A nanobody against a Nocardia tail terminator

Target, the tail terminator from Nocardia: MPLPPYPEFDEVMRALLADIAPVVTFESDQIEPPYIYVTRVGGREDGVADNPVIDVEYVAATRAESKQLKTAGQERIRNAGNTAPGGFLIDVAEETSGGQYIPPQNRELRGVTATVRLSYRRPRA

Starting binder, a nanobody: QLQLVESGGGLVQAGGSMRLSCAASRNIGPIDMGWHRQAPGKQRELVAKIVGIFTYYADSVKGRFTISRDNTKNTVYLQMNSLKVEDTAVYYCAALDRFTLKRYWGQGTQVTVSS

Folding the sequences together gives this model.
């Protein structure tokens, strides 16, 4: 019998963070803050787990709110290892970089970036 | 399809309190929820909304109204205290789906504040 596929990284991130703010995988001028924008930028499946590297951007209308989002998200990530939010078995969760200032752009939004590494298993059959 | 059903409206004396409820037909976790109101002859205005860990209020209701959410019941509440005659309006529950940008409205519930 075939093994079930690994969860999609965005499903796992929503299970971790969506009660903090909406988790989205794309941005547009029509998406109103606050939101948490997630992008898989690396990582691989190793037969035991999927191990994505995920860029996370905490976006809000003010810098103070974006820092509140980051603080809440960072705490959630720090506590996610060896847990099963939404039934997703997470072995490892860590922030590998964070607090990055987003360079000025023509946008009115305020963002704070971090990079997160997860390790999570296939769902049980 | 998301369906929103308001309840809890009615007649109340000025200075009184009232709680509105909005039941959603499915999980509302990633969806913005809020309350708007429309008084006779006026435009519909935002009263309060909740997005994740943040709440937002119109200046006219700050300190008197509180929005809250119970995700286990798919329900959003508006606690209205120290009601004034100018709070009289039809109150609408609203939701915004961030993926589709589709907005959903309830049918509205009348709140009447008498002096």
């Amino acid at each position: 019998m075939p093994l079930p596929p690994y969860p999609e990284f965005d499903e796992v991130m929503r299970a971790l963070l969506a009660d903090i703010a909406p988790v989205v995988t794309f941005e547009s001028d029509q998406i109103e803050p606050p939101y948490i924008y997630v992008t898989r930028v690396g990582g691989r499946e190793d037969g035991v787990a999927d191990n994505p590297v995920i860029d996370v951007e905490y976006v809000a209308a003010t810098r103070a709110e974006s820092k509140q989002l980051k603080t809440a998200g960072q705490e959630r990530i720090r506590n996610a290892g060896n847990t099963a939010p939404g039934g997703f078995l997470i072995d490892v969760a860590e922030e590998t970089s964070g607090g990055q200032y987003i360079p000025p752009q023509n946008r009115e939004l305020r963002g704070v970036t971090a990079t997160v590494r997860l390790s999570y298993r296939r769902p049980r059959a | 399809q998301l369906q929103l059903v308001e309840s809890g409206g009615g007649l109340v004396q000025a200075g009184g309190s009232m709680r509105l409820s909005c039941a959603a037909s499915r999980n509302i976790g990633p969806i913005d929820m809020g309350w708007h109101r429309q008084a006779p002859g006026k435009q519909r205005e935002l009263v309060a909304k909740i997005v994740g860990i943040f709440t937002y209020y119109a200046d006219s209701v700050k300190g008197r109204f509180t929005i809250s959410r119970d995700n286990t019941k798919n329900t959003v509440y508006l606690q209205m205290n120290s009601l004034k005659v100018e709070d009289t309006a039809v109150y609408y529950c609203a939701a915004l789906d961030r993926f589709t940008l589709k907005r959903y409205w309830g049918q509205g519930t009348q709140v009447t504040v008498s002096s």

The site combines target helices, bearing Arg14 to Ile20 and Glu65 to Leu69, with loops around Pro22 and Pro34. In the binder's CDR2 loop, Val51, Ile53, Phe54 and Tyr56 meet a largely nonpolar patch, while Arg98, Phe99 and Leu101 of CDR3 reach target Pro22, Arg14 and Gln30, respectively. Numbering is sequential along each chain and follows no antibody scheme.

All structures and binding effects here are computational predictions, with no experimental measurement behind them. Each design is made from, and compared with, the best so far, called the template.

1. With Phe54Leu in CDR2, the binder is predicted to hold the target less tightly. The phenyl ring lies against target Pro34, Glu65, Gln68 and Leu69, whereas the leucine design has no reliable pose. Leucine is also hydrophobic, so the patch may need the breadth of a ring.

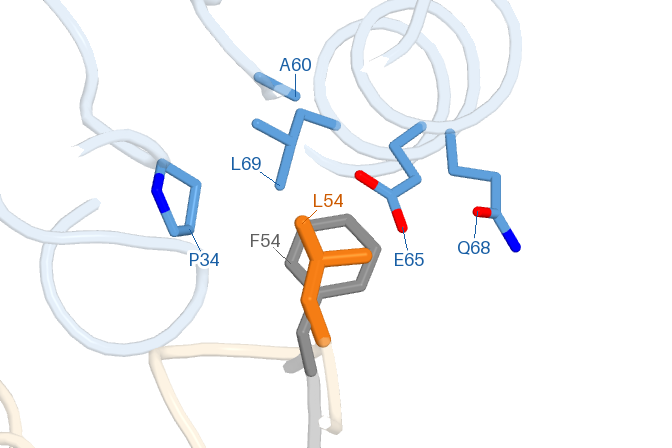
Phe54Leu, with the old side chain gray, the new one orange, and target Pro34, Glu65, Gln68 and Leu69 blue. In every panel, a dashed line is a polar contact in that particular model; the description keeps to bonds found in a majority of the models.

2. If Tyr56Phe is introduced into CDR2, the target is expected to find the binder a looser partner. Tyrosine rests on target Pro34, and without its hydroxyl the binder cannot be placed with confidence. Phenylalanine could pack similarly, so that contact does not explain the loss.

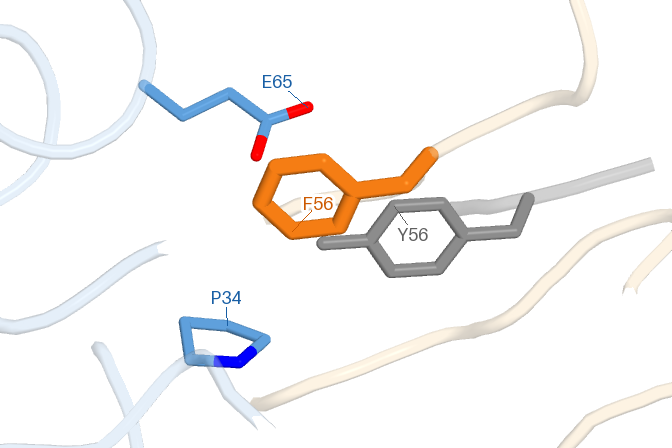
Tyr56Phe beside target Pro34 and Glu65.

3. The design carrying Ile53Glu and Arg98Tyr is modelled as a weaker binder than the template. Binder Ile53 packs against target Ile20 and shares a backbone hydrogen bond with it, while binder Arg98 touches target Pro22 and bonds to the backbone of Glu32. The new pose is uncertain, and either mutation could be responsible.

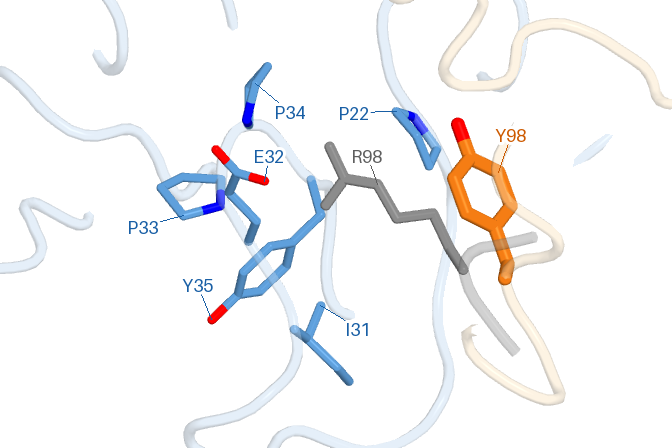
Arg98Tyr in an overlay with target Pro22 and Ile31 to Tyr35.

4. Gly52Gln modifies CDR2, and the computed affinity falls. Glycine only grazes target Asp19, Ile20 and Ala21, and no dependable pose emerges with glutamine. A side chain may crowd this approach or disfavor a backbone shape that glycine allows.

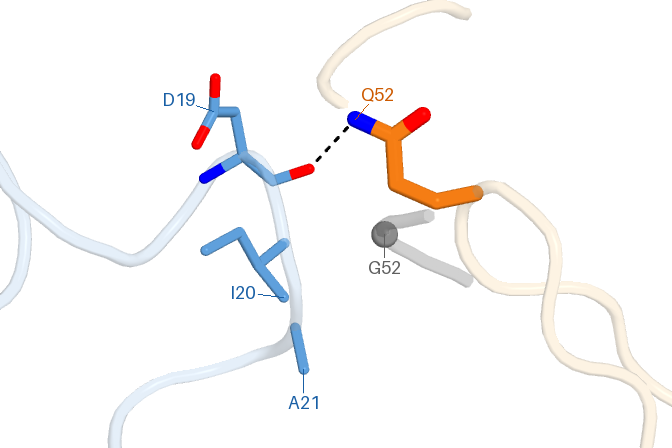
Gly52Gln beside target Asp19, Ile20 and Ala21.

5. Binding after Ile53Leu and Tyr56His is predicted to be weaker. The original residues engage target Ile20 and Pro34, respectively, but their replacements cannot be reliably located. Altered branching or a smaller, more polar ring could each spoil the fit.

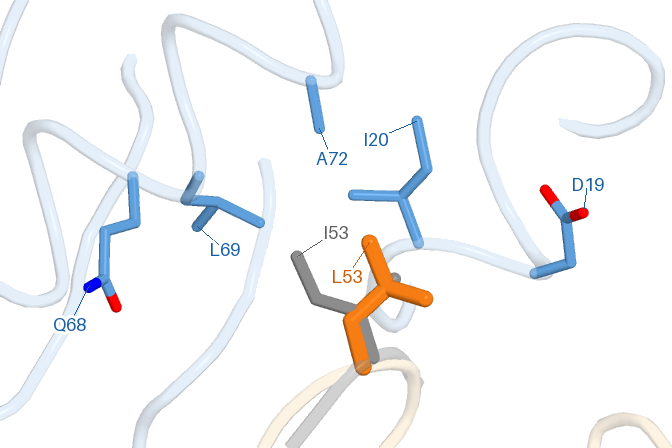
Ile53Leu among target Asp19, Ile20, Gln68, Leu69 and Ala72.

6. Relative to the template, Gly52His and Phe54Arg make the modelled interaction weaker. One adds bulk near target Ile20, and the other puts a flexible cation where a ring covered target Pro34 and Leu69. Arginine might pair with target Glu65, but there is no trustworthy pose to support this.

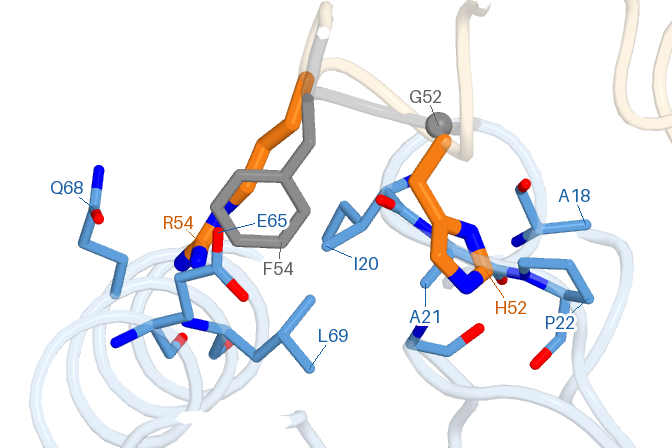
Gly52His and Phe54Arg in an overlay with target Ile20, Ala21, Pro34, Glu65 and Leu69.

7. With Arg98Asn in CDR3, the binder is predicted to bind more tightly. Arginine's packing on target Pro22 and hydrogen bond to the Glu32 backbone give way to light contact with target Ala18, Pro22 and Val23. The pose shifts, so that binder Tyr56 gains packing on target Glu65 and binder Leu101 leaves target Gln30. The shorter, neutral side chain may let the whole binder settle better. This design becomes the template.

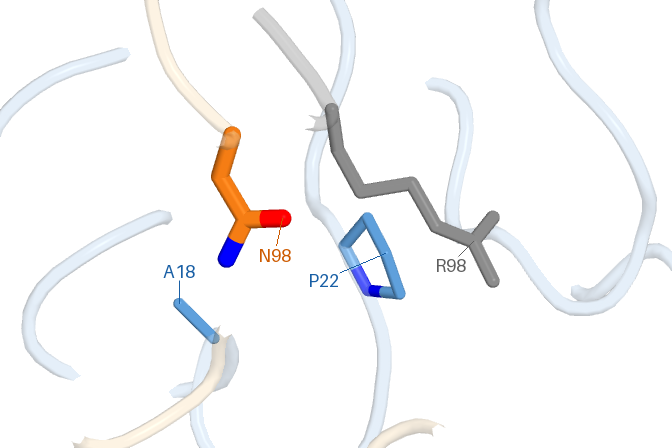
Arg98Asn in an overlay with target Ala18 and Pro22.

8. If Ile53Val is introduced, the binder is expected to be a far looser partner. Isoleucine provides packing and a backbone hydrogen bond at target Ile20, while valine leaves the pose undetermined. Shorter reach may matter, although the contacts hardly explain so large a cost for one carbon.

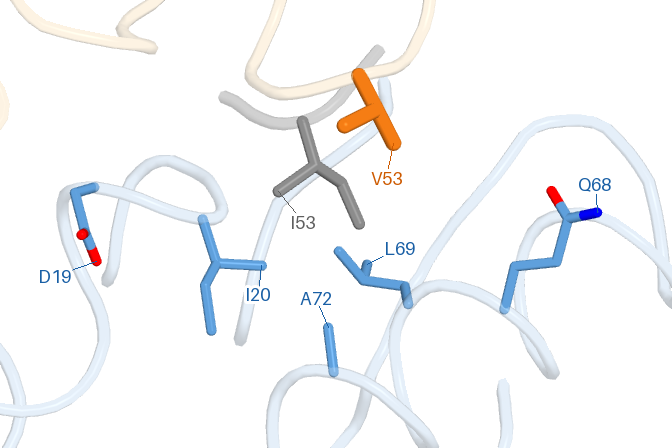
Ile53Val among target Asp19, Ile20, Gln68, Leu69 and Ala72.

9. The Pro30Gly design, altered in CDR1, is computed to be a weaker binder than the template. Proline sits against target Ala18 and Asp19, which glycine merely brushes. Binder Val51, Asn98 and Phe99 gain packing on target alanines, but binder Ile53 loses its hold on target Ile20. Proline probably supplies both contact surface and loop stiffness.

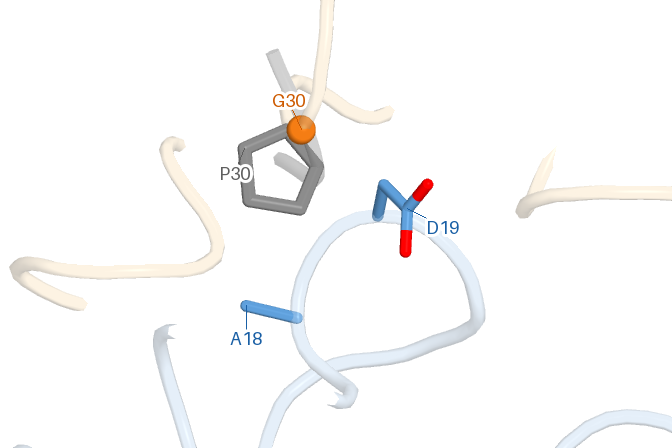
Pro30Gly beside target Ala18 and Asp19.

10. Phe54Leu is now made in the template bearing Asn98, and predicted affinity falls. Leucine reaches the same target residues as phenylalanine: Pro34, Glu65, Gln68 and Leu69. The difference presumably lies in how fully a flat ring covers them.

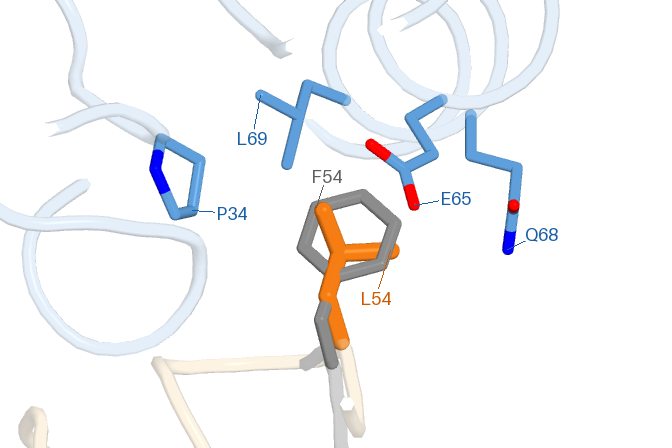
Phe54Leu against target Pro34, Glu65, Gln68 and Leu69.

11. Binding after Ile53Val and Phe99Tyr is modelled as far weaker. In the template, Ile53 holds target Ile20 and Phe99 has no stable partner; the new design has no credible pose. Since valine alone has a similarly large effect, tyrosine need not be at fault.

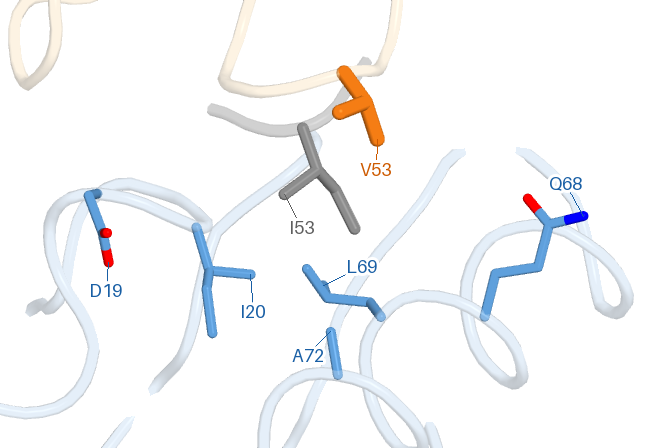
Ile53Val near target Asp19, Ile20 and Leu69.

12. Relative to the template, Ile53Val and Phe54Leu make the predicted interaction far weaker. Both trim hydrophobic side chains, one facing target Ile20 and the other target Pro34 and the Glu65 helix. The pose is unresolved, but the result agrees with those of the single mutations.

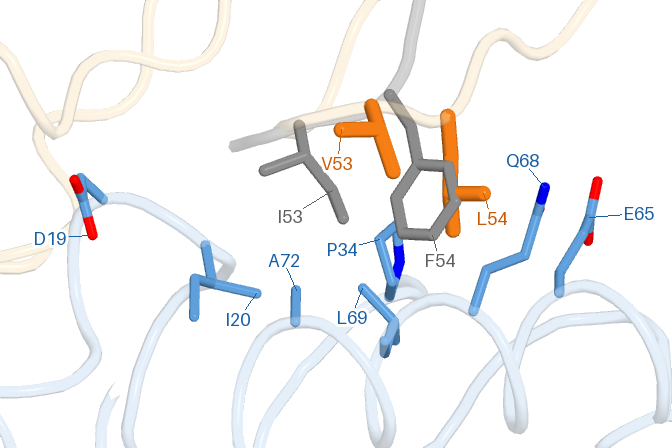
Ile53Val and Phe54Leu with target Ile20, Pro34, Glu65, Gln68 and Leu69.

13. With Gly29Ile in CDR1 and Phe99Tyr in CDR3, the binder is predicted to bind about as tightly as before. Binder position 29 makes no lasting contact in either form. Tyrosine gains packing on target Arg14, whose flat cationic group suits an aromatic ring, but the pair brings no net advantage and is not kept.

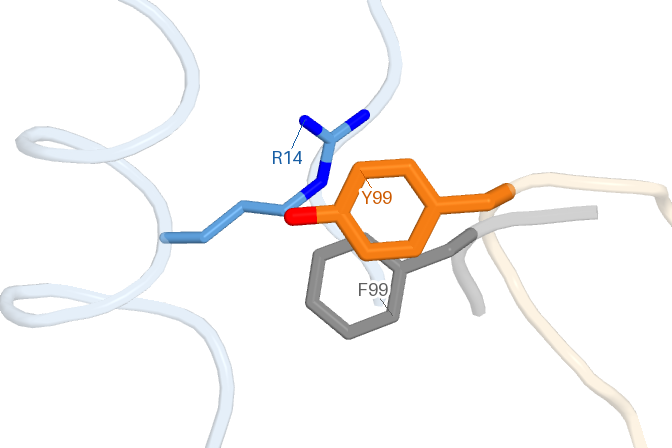
Phe99Tyr beside target Arg14.

14. If Tyr56Phe and Leu101Asp are introduced, the target is expected to find a looser partner. Phenylalanine stays on target Pro34 but loses tyrosine's packing and hydrogen bond with target Glu65. In CDR3, aspartate gives up leucine's light contact with target Val24 and Ile31, nonpolar residues ill suited to a charge. Either loss may contribute.

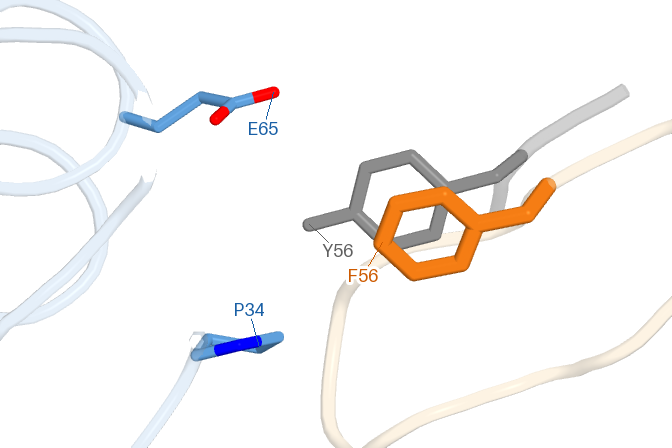
Tyr56Phe with target Pro34 and Glu65.

15. The design carrying Asp32Thr in CDR1 and Phe99Tyr is predicted to be a far stronger binder than the template. Neither original residue has a steady contact. Threonine now grazes target Pro22, while tyrosine packs on target Arg14 and Ala18, hydrogen-bonds to the Glu11 backbone, and bonds through its own backbone to Arg14. Binder Lys49 trades a salt bridge with target Glu32 for a hydrogen bond to the target Pro33 backbone. Binder Val51 and Leu96 gain packing on target Ala21 and Ile31, respectively, and binder Ile53 releases target Ile20. Because Phe99Tyr brings no gain in its earlier pairings, removing the aspartate's charge may permit this arrangement, but neither mutation is tested alone. Both enter the template.

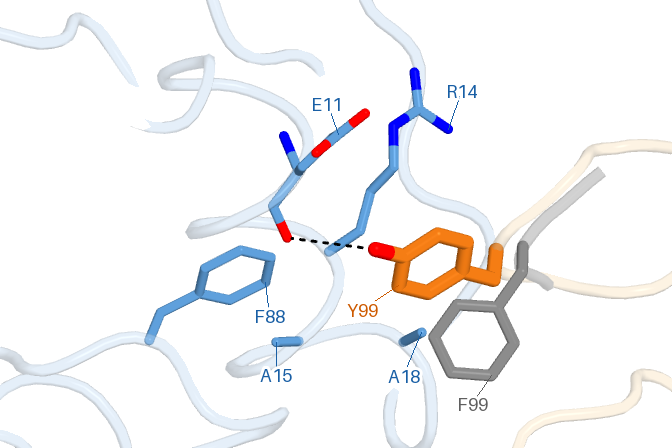
Phe99Tyr in an overlay with target Glu11, Arg14, Ala15, Ala18 and Phe88.

16. Ile28Leu in CDR1 and Tyr56Arg modify the binder, and its computed affinity falls sharply. Binder position 28 has no steady contact before or after. Arginine forms a salt bridge with target Glu65 but forfeits tyrosine's packing there and on Pro34. Binder Lys49 regains its salt bridge, yet binder Asn98 and Tyr99 lose hydrogen bonds to the target backbone at Val23 and Glu11. Charge pairing seems a poor substitute for close fit.

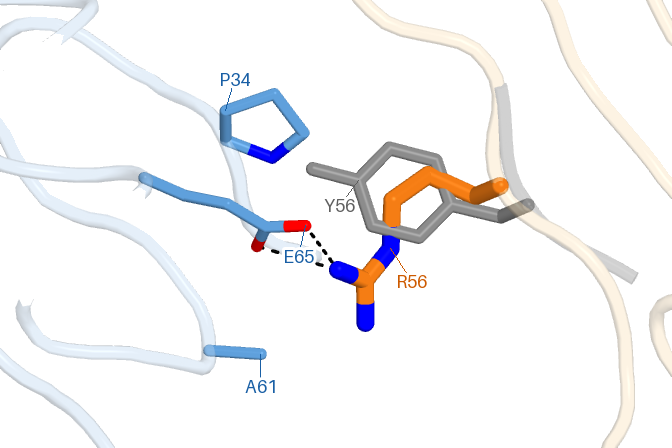
Tyr56Arg with target Pro34, Ala61 and Glu65.

17. Binding after Phe54Val is predicted to be far weaker. The ring spans target Glu65, Gln68 and Leu69, whereas valine reaches only Glu65. Binder Pro30 also loses target Asp19, and binder Tyr99 its bond to target Glu11, suggesting that a small side chain here unsettles distant contacts.

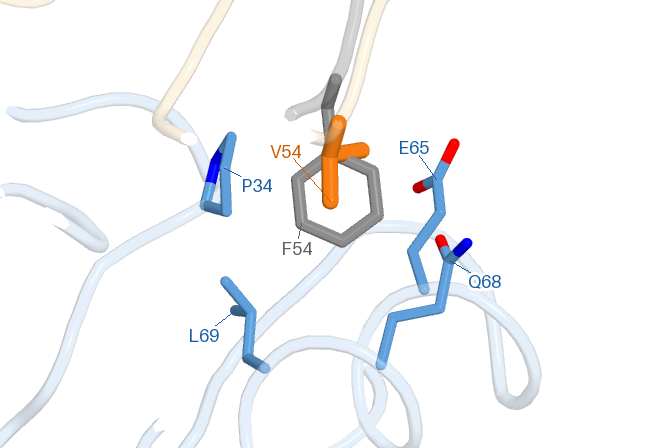
Phe54Val with target Pro34, Glu65, Gln68 and Leu69.

18. Relative to the template, Phe54Val and the CDR3 mutation Arg103Asn make the modelled interaction far weaker. Valine touches target Glu65 and Gln68 but misses Leu69, and the shorter asparagine loses arginine's hydrogen bond to the target Gln30 backbone. The losses at binder Pro30 and Tyr99 recur, and binder Leu96 leaves target Ile31. Phe54Val is so costly alone that the share of Arg103Asn is unclear.

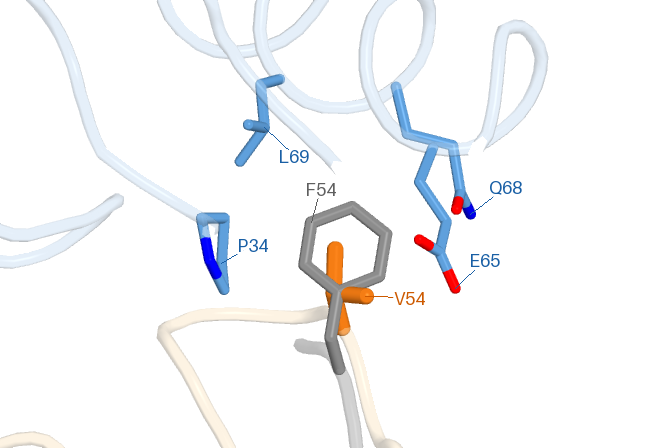
Phe54Val beside target Pro34, Glu65, Gln68 and Leu69.

The best overall is design 15, which carries Asp32Thr, Arg98Asn and Phe99Tyr. Its interface is modelled with confidence, and it is predicted to bind far better than the starting nanobody.

Final binder: QLQLVESGGGLVQAGGSMRLSCAASRNIGPITMGWHRQAPGKQRELVAKIVGIFTYYADSVKGRFTISRDNTKNTVYLQMNSLKVEDTAVYYCAALDNYTLKRYWGQGTQVTVSS

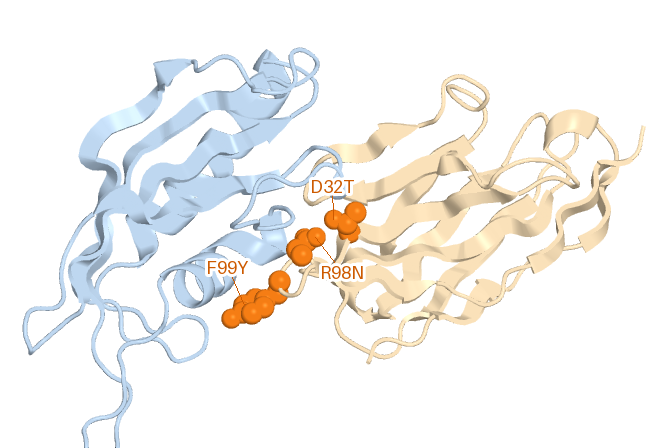
The final complex, with the target pale blue, the binder pale orange, and the side chains changed by Asp32Thr, Arg98Asn and Phe99Tyr as orange spheres.

The predictions favor two aromatic residues in CDR2: Phe54 across target Glu65, Gln68 and Leu69, and Tyr56 on target Pro34 with a hydrogen bond to Glu65. In CDR3 they favor a compact, neutral Asn98, which in the final complex bonds to the target backbone at Ala18 and Val23. They also favor Tyr99 against the target's Glu11 to Ala18 helix, in combination with an uncharged Thr32 in CDR1.

Around these positions, binder Pro30, Val51, Leu96 and Leu101 supply nonpolar packing, while binder Lys49 and Arg103 reach the backbone of the target's Gln30 to Pro33 loop. The predictions disfavor shrinking binder Phe54, removing the hydroxyl or ring of Tyr56, adding bulk at Gly52 and exchanging Pro30 for glycine. They also favor keeping binder Ile53, although its replacements are tested only while it still contacts target Ile20. Overall, the modelled site appears to reward fitted rings and hydrogen bonds to its backbone more than added charge.